Scientist: The target is a fibronectin type III domain-containing protein from Halosimplex: MERHEHADGDDGGARDRGTGGTAPVARAAPIGLTVDGTTAVTAALSWSGAPARTDHYNVYVDGAKRAEADRGRTRVALANLAPATTHSVGVTAVDGAGTESRPATARVTTDPVDPTAEEHS

The starting minibinder is: DEEKEKSKQKIYEIIQNFFGRFIDPALGLTDKSLEKYFKEMKDSKKAFIKVLRSNYGDLLKPIDDKEIQEIFDEMFEDFRDAVLEEKKKKKKQ

Predicted structure:
Amino acid sequence: MERHEHADGDDGGARDRGTGGTAPVARAAPIGLTVDGTTAVTAALSWSGAPARTDHYNVYVDGAKRAEADRGRTRVALANLAPATTHSVGVTAVDGAGTESRPATARVTTDPVDPTAEEHS
Amino acid sequence: DEEKEKSKQKIYEIIQNFFGRFIDPALGLTDKSLEKYFKEMKDSKKAFIKVLRSNYGDLLKPIDDKEIQEIFDEMFEDFRDAVLEEKKKKKKQ
């Protein structure tokens, strides 16, 4: 398979420059994390890009891992969320060795119990 | 009765929208996470009914919670089957 970039196009290997707690190799976070839809207790998320060699994604809500997404998929559903509540969500990319990226983050506000009140405002 | 049937039609519409919008997003989950998601959707039944009562209380007075739960369970199974069938298609192709 001819690629425009090599597999090492993002640093040619481990990043060994820098000091002060810089990780030797850090996986890039997914990009373009978006909230695609909500109900009072569910949400749909999507993202547009991820680093090479992604094996799966981890999905977090309020700091706790809630789900995993398949490689090759960039969208997920979440359930059992508190209504009318702003949740912090995060998505990380994980490679086959288990190295987890920094999270892409967003805020999700589930619909209120009374959706007509939301429309009113 | 007529009032009860009108209430059922509204419940059906709401539940269809509640599940139908999440078929495609559910396909992104790993098989293990999808199983968990289905369990969480089933477990959200009480919260769902609470939201319905808050939003549509007068319209839904003729229908007790047991009947709403039965409609939810039936439509949940349809939703689950649709998601699983679509996942199988993608794996077989």

All structures and binding effects here are predicted by computer, and none has been measured.

The first step is E40Q. The binder's Glu40, in helix 2, forms a salt bridge with the target's Arg66 and rests against Ala79 and Asn80. What happens?

Colleague: Predicted binding is much weaker, and no reliable pose emerges. Glutamine is similar in size but neutral, so the negative charge probably matters.

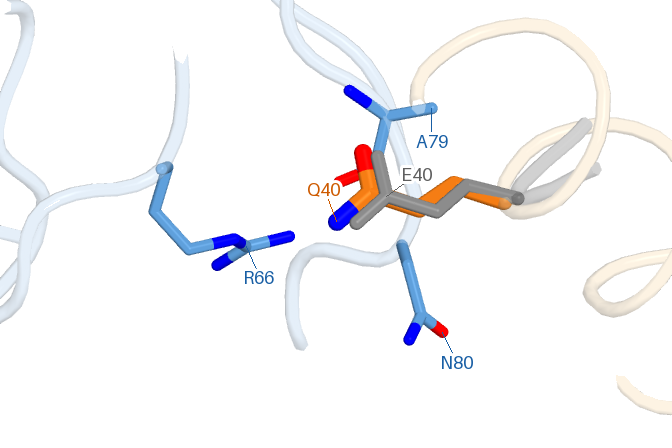
E40Q overlaid on the earlier pose near Arg66, Ala79 and Asn80, with the old side chain gray, the new one orange and target residues blue. In every panel, a dashed line is a polar contact in that particular model; the description keeps to bonds found in a majority of the models.

Scientist: What about Y37W? The binder's Tyr37, also in helix 2, lies against the target's Ala77, Leu78 and Ala79.

Colleague: Predicted affinity is essentially unchanged, so Tyr37 stays. Tryptophan covers the same residues, and the binder's Phe22 picks up Ala77. The larger ring seems to fit without adding any benefit.

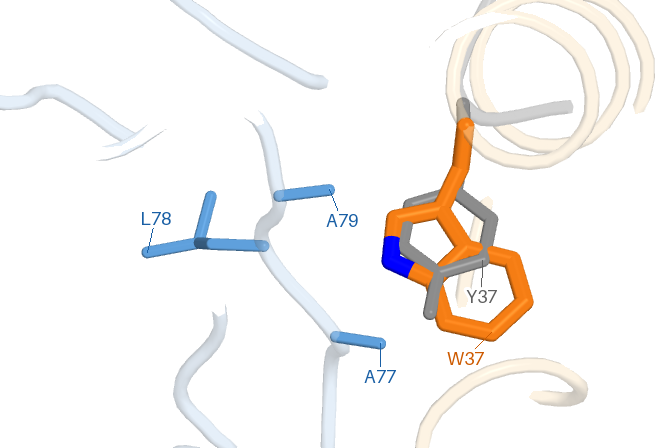
Y37W beside the target's Ala77, Leu78 and Ala79.

Scientist: And Y37F, with tyrosine facing that same stretch?

Colleague: That swap is expected to enhance affinity, and it gives the new running best. Phenylalanine keeps the same partners. This nonpolar patch may prefer a ring without a polar group, which both tyrosine and tryptophan carry.

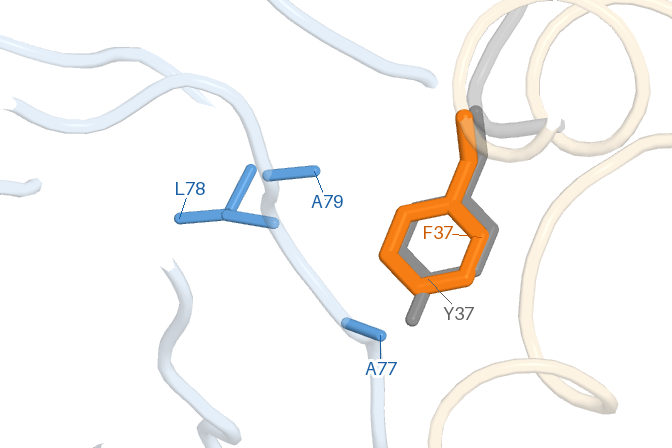
Y37F beside the target's Ala77, Leu78 and Ala79.

Scientist: Next is L52A, in the binder's helix 2. Leu52 has no consistent contact with the target.

Colleague: Predicted binding is stronger, so Ala52 joins Phe37 in the running best. Alanine makes no consistent contact either, so the interface doesn't explain the gain. The helices might settle differently around the smaller side chain.

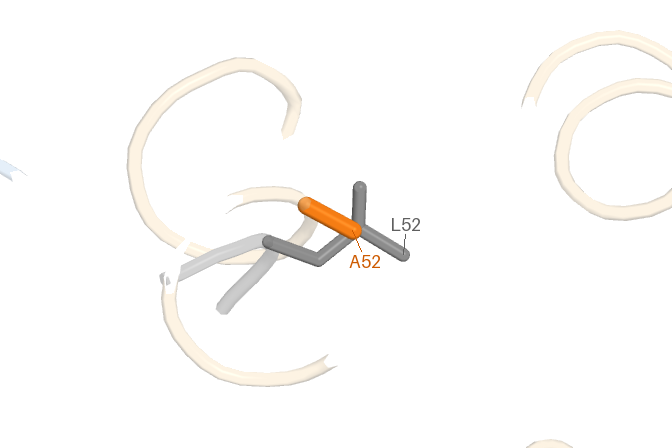
L52A with the old binder overlaid on the new pose and no target residue near enough to draw.

Scientist: How does E40D fare? In the running best, Glu40 touches the target's Ala79 and Asn80, without the Arg66 salt bridge.

Colleague: It is expected to reduce affinity sharply. Aspartate keeps both contacts, but the binder's Lys36 loses its hydrogen bond to the backbone of the target's Arg66. Charge alone is apparently not enough, and glutamate's extra reach may count too.

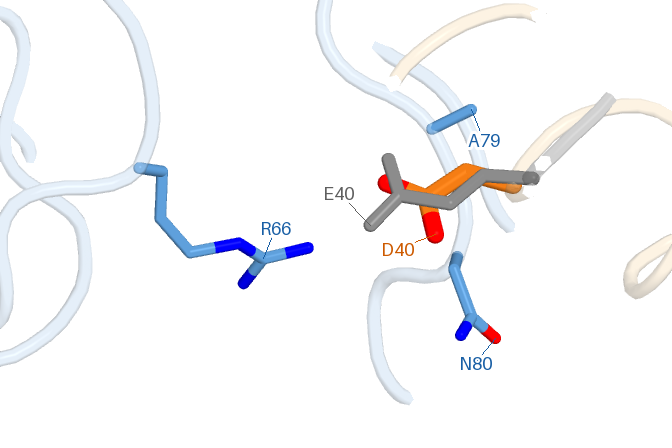
E40D near the target's Arg66, Ala79 and Asn80.

Scientist: Then E40K, again replacing the glutamate beside Ala79 and Asn80?

Colleague: Predicted binding is far weaker, with no dependable placement of the binder. Lysine would bring a positive charge near the target's Arg66. Taken together, these swaps suggest that the site needs both glutamate's charge and its length.

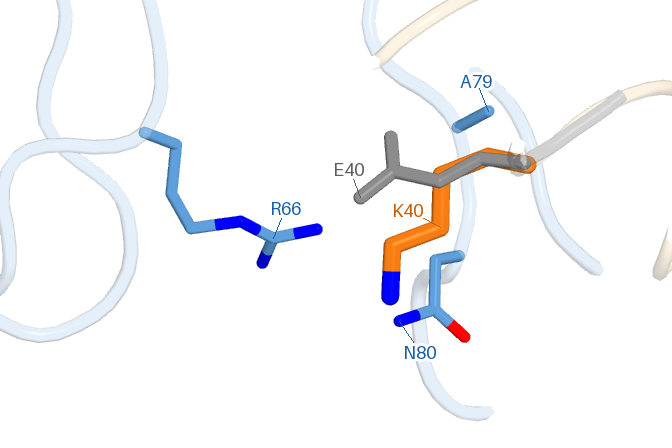
E40K overlaid on the earlier pose near the target's Arg66, Ala79 and Asn80.

Scientist: Consider L29F. Leu29 sits in the loop between the binder's first two helices and touches the target's Val76.

Colleague: Phenylalanine is expected to reduce affinity greatly, and the pose becomes uncertain. Both side chains are hydrophobic, so shape is the likely problem. A broad, rigid ring may not fit where leucine does.

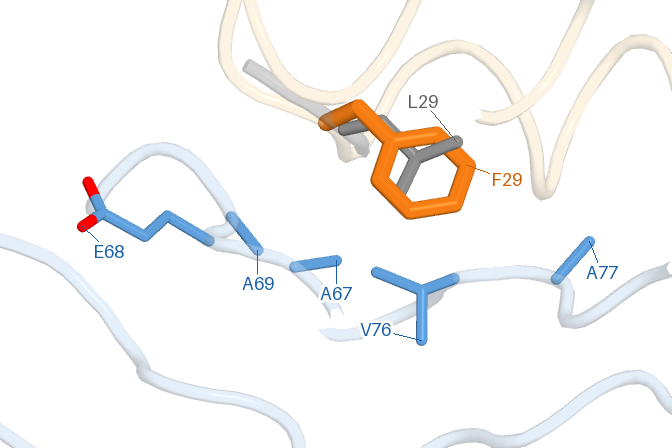
L29F near the target's Ala67, Glu68, Ala69, Val76 and Ala77.

Scientist: T30R is in the same loop. Thr30 lies along the target's Glu68, Ala69 and Asp70, with a backbone-to-backbone hydrogen bond to Glu68.

Colleague: Predicted binding is weaker. Yet arginine keeps those contacts, adds a salt bridge to Glu68 and hydrogen-bonds to the target's His56. The contacts don't account for the loss. Perhaps the compact, branched threonine holds the loop in a better shape.

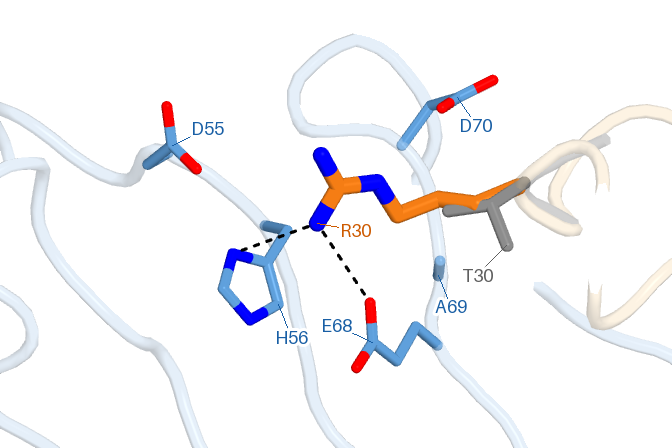
T30R among the target's Asp55, His56, Glu68, Ala69 and Asp70.

Scientist: What does P25G do? The binder's Pro25, in helix 1, nestles against the target's Ala44, Arg75, Val76 and Ala77, and its backbone hydrogen-bonds to that of Ala77.

Colleague: The result is much weaker predicted binding. Glycine retains the hydrogen bond but has no side chain to fill the site. Losing proline's ring probably costs both nonpolar packing and backbone rigidity.

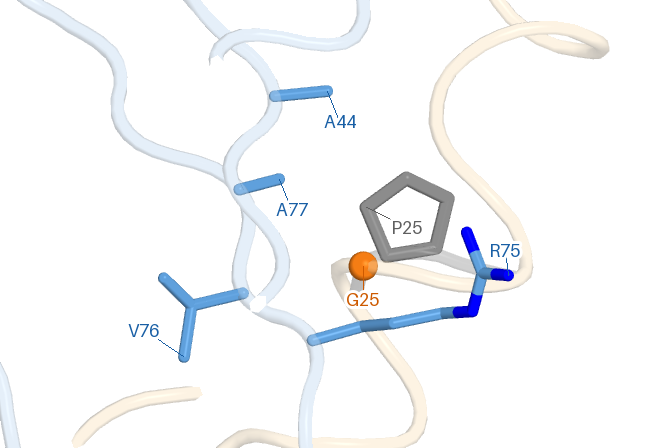
P25G beside the target's Ala44, Arg75, Val76 and Ala77.

Scientist: Now K36R. Lys36, in the binder's helix 2, hydrogen-bonds to the backbone of the target's Arg66, close to that residue's own positive charge.

Colleague: Predicted binding stays about the same, and the running best keeps lysine. Arginine preserves the hydrogen bond and also leans on Arg66, but the like charges remain neighbors. Either long, basic side chain seems to serve.

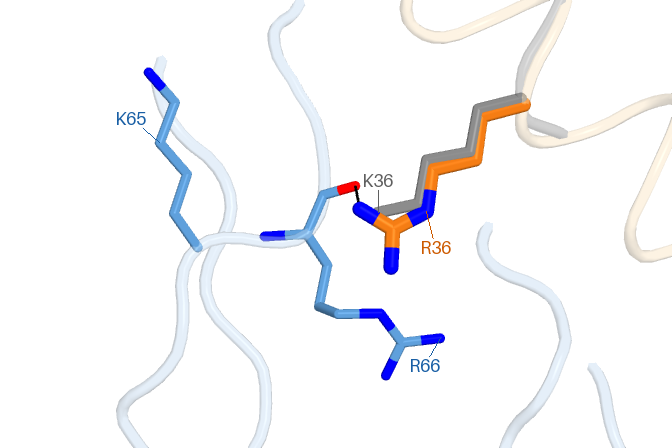
K36R near the target's Lys65 and Arg66.

Scientist: And V51I? Val51, further along the binder's helix 2, touches the target's Val113.

Colleague: No real change in affinity is expected, so valine remains. Isoleucine reaches the target's Ala40 as well as Val113, and the binder's Ser54 gains a hydrogen bond to the Val113 backbone. There seems to be room for an extra carbon, but little reward.

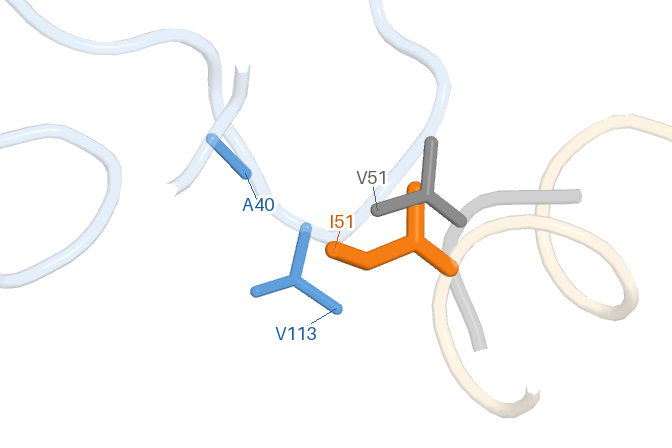
V51I with the target's Ala40 and Val113.

Scientist: The next step is M41S. Met41, in the binder's helix 2, rests on the target's Ala79.

Colleague: Predicted binding becomes far weaker, and the binder has no convincing pose. Serine is short and polar, so it likely leaves a gap where methionine supplies hydrophobic bulk, either against the target or within the binder.

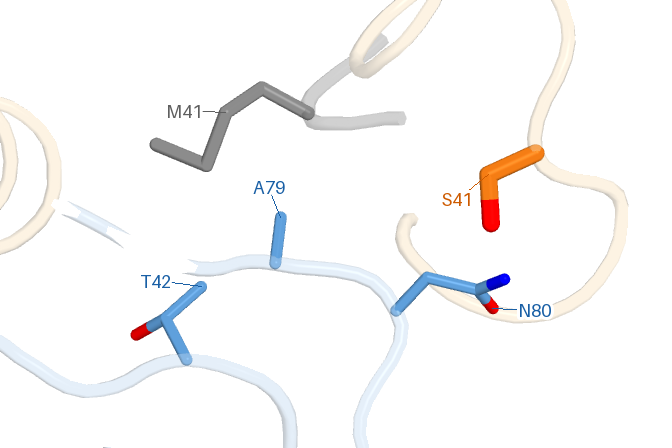
M41S overlaid on the earlier pose near the target's Thr42, Ala79 and Asn80.

Scientist: What about S54R? The binder's Ser54, in helix 2, touches the target's Asp114 and hydrogen-bonds to it.

Colleague: Affinity is expected to be greatly reduced, and no trustworthy pose is found. Arginine could in principle pair with aspartate, but it may be too bulky for a place so close to the target's loop.

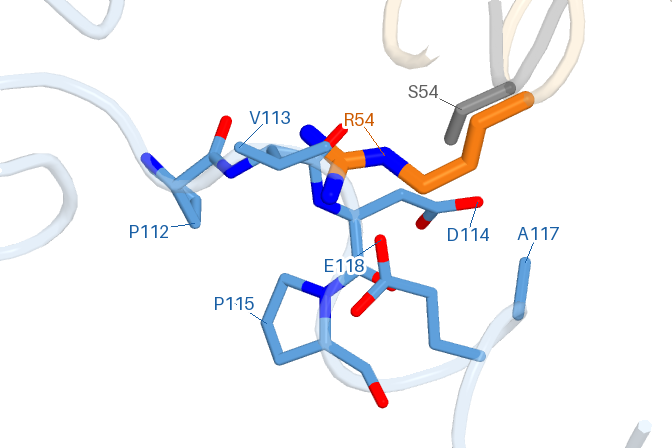
S54R overlaid on the earlier pose near the target's Pro112, Val113, Asp114, Pro115, Ala117 and Glu118.

Scientist: Then S33A. The binder's Ser33, early in helix 2, touches the target's Ala67 and hydrogen-bonds to the backbone of Glu68.

Colleague: This swap is expected to reduce affinity substantially. Alanine still touches Ala67, but the hydrogen bond goes with the hydroxyl. That bond probably helps fasten the helix to the target's strand.

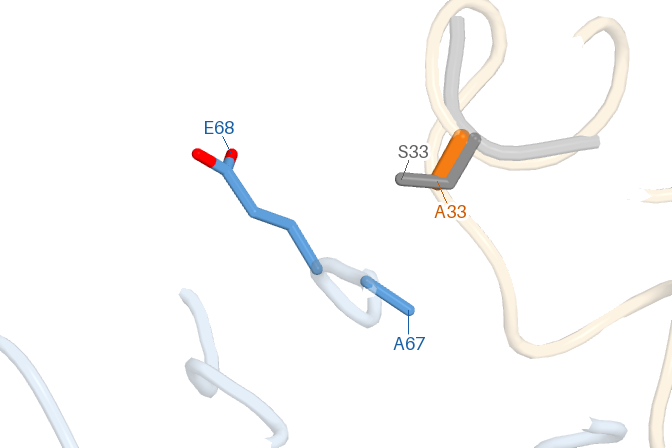
S33A beside the target's Ala67 and Glu68.

Scientist: How about P25D, replacing the proline that meets Ala44 and the strand from Arg75 to Ala77?

Colleague: Predicted binding is weaker, though less so than with glycine. Aspartate keeps the backbone hydrogen bond and much of the packing, and forms a salt bridge with Arg75. However, it also comes near the target's Asp36. A rigid, nonpolar ring seems better suited to this largely hydrophobic spot.

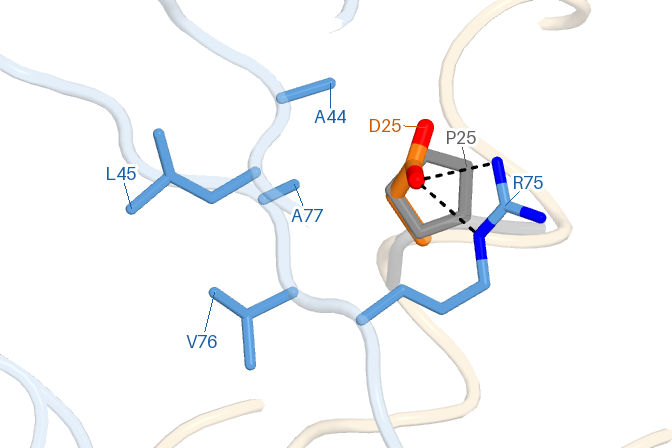
P25D near the target's Ala44, Leu45, Arg75, Val76 and Ala77.

Scientist: Next comes F18I. The binder's Phe18, in helix 1, lies against the target's Thr39.

Colleague: Isoleucine is expected to enhance affinity, and it enters the running best. It still touches Thr39, while the binder's Phe22 trades its Thr39 contact for one with Ala77, and Met41 loses touch with Ala79. The smaller hydrophobic side chain may let helix 1 sit more comfortably.

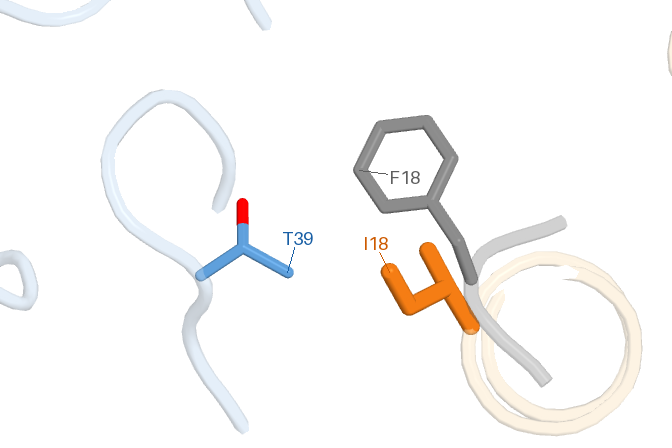
F18I beside the target's Thr39.

Scientist: And S54A? In this running best, Ser54 only grazes the target's Val113, Asp114 and Pro115.

Colleague: Predicted affinity holds roughly level, so serine stays. Alanine settles against Asp114 and Pro115. Alongside the arginine result, this suggests that small size matters more here than the hydroxyl.

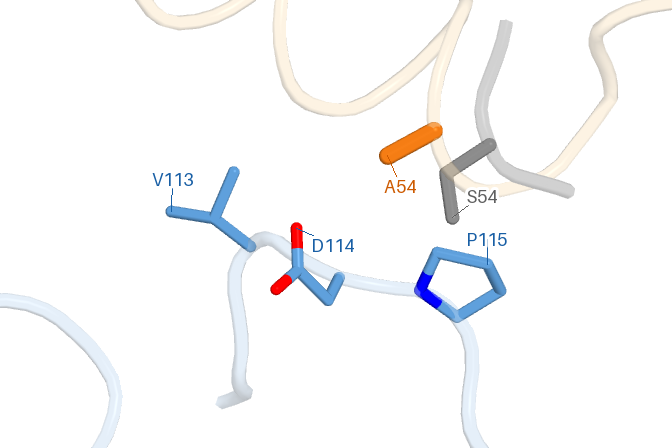
S54A near the target's Val113, Asp114 and Pro115.

Scientist: What happens with I18Q, where Ile18 touches the target's Thr39?

Colleague: Predicted binding is weaker. Glutamine still reaches Thr39, but its polar amide is probably a poorer partner for threonine's methyl group. The position seems to favor a side chain that is both compact and nonpolar.

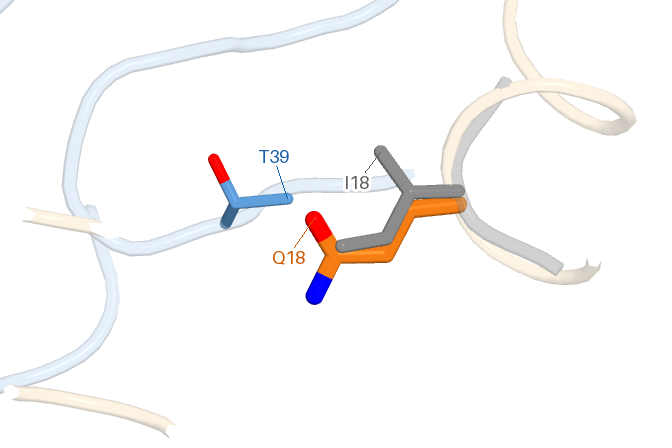
I18Q beside the target's Thr39.

Scientist: Which design comes out best overall?

Colleague: The one carrying F18I+Y37F+L52A. Its predicted binding is much stronger than the starting design's, and its interface is modelled with confidence. Its sequence is: DEEKEKSKQKIYEIIQNIFGRFIDPALGLTDKSLEKFFKEMKDSKKAFIKVARSNYGDLLKPIDDKEIQEIFDEMFEDFRDAVLEEKKKKKKQ

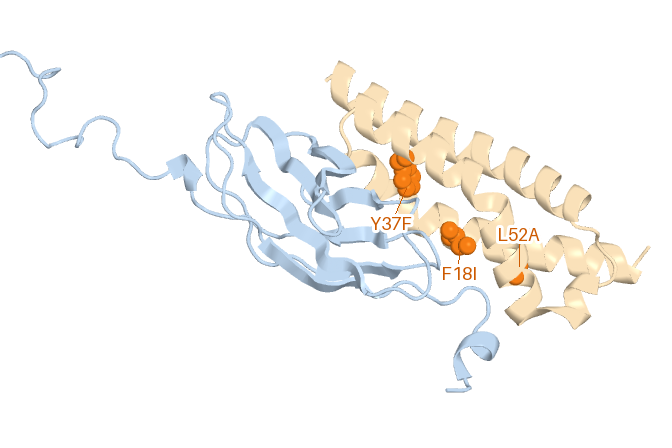
The whole final complex, with the target pale blue, the binder pale orange and the side chains that differ from the start as orange spheres.

Scientist: So what does this target want from a binder?

Colleague: The predictions favor close nonpolar packing on its strand from Arg75 to Leu78 and the adjoining Ala79. On the binder, that means proline at 25, leucine at 29 and phenylalanine at 37, with methionine at 41 nearby. Position 18 does best with isoleucine against the target's Thr39.

They also favor hydrogen bonds to the target's backbone from Arg66 to Asp70, made by the binder's Gly28, Thr30, Ser33 and Lys36. Position 40 calls for glutamate. The binder's Asp24 and Lys87 pair with the target's Arg75 and Asp70, though those pairs are untested. Alanine is preferred to leucine at 52, for unclear reasons. There is latitude for arginine at 36, isoleucine at 51 and alanine at 54.

The predictions argue against extra bulk at 29 or 54, stripping down the side chains at 25 or 41, losing the hydroxyl at 33, and changing the charge or length at 40. New salt bridges at 25 and 30 both come with weaker predicted binding, so fit appears to matter more than added charge pairs.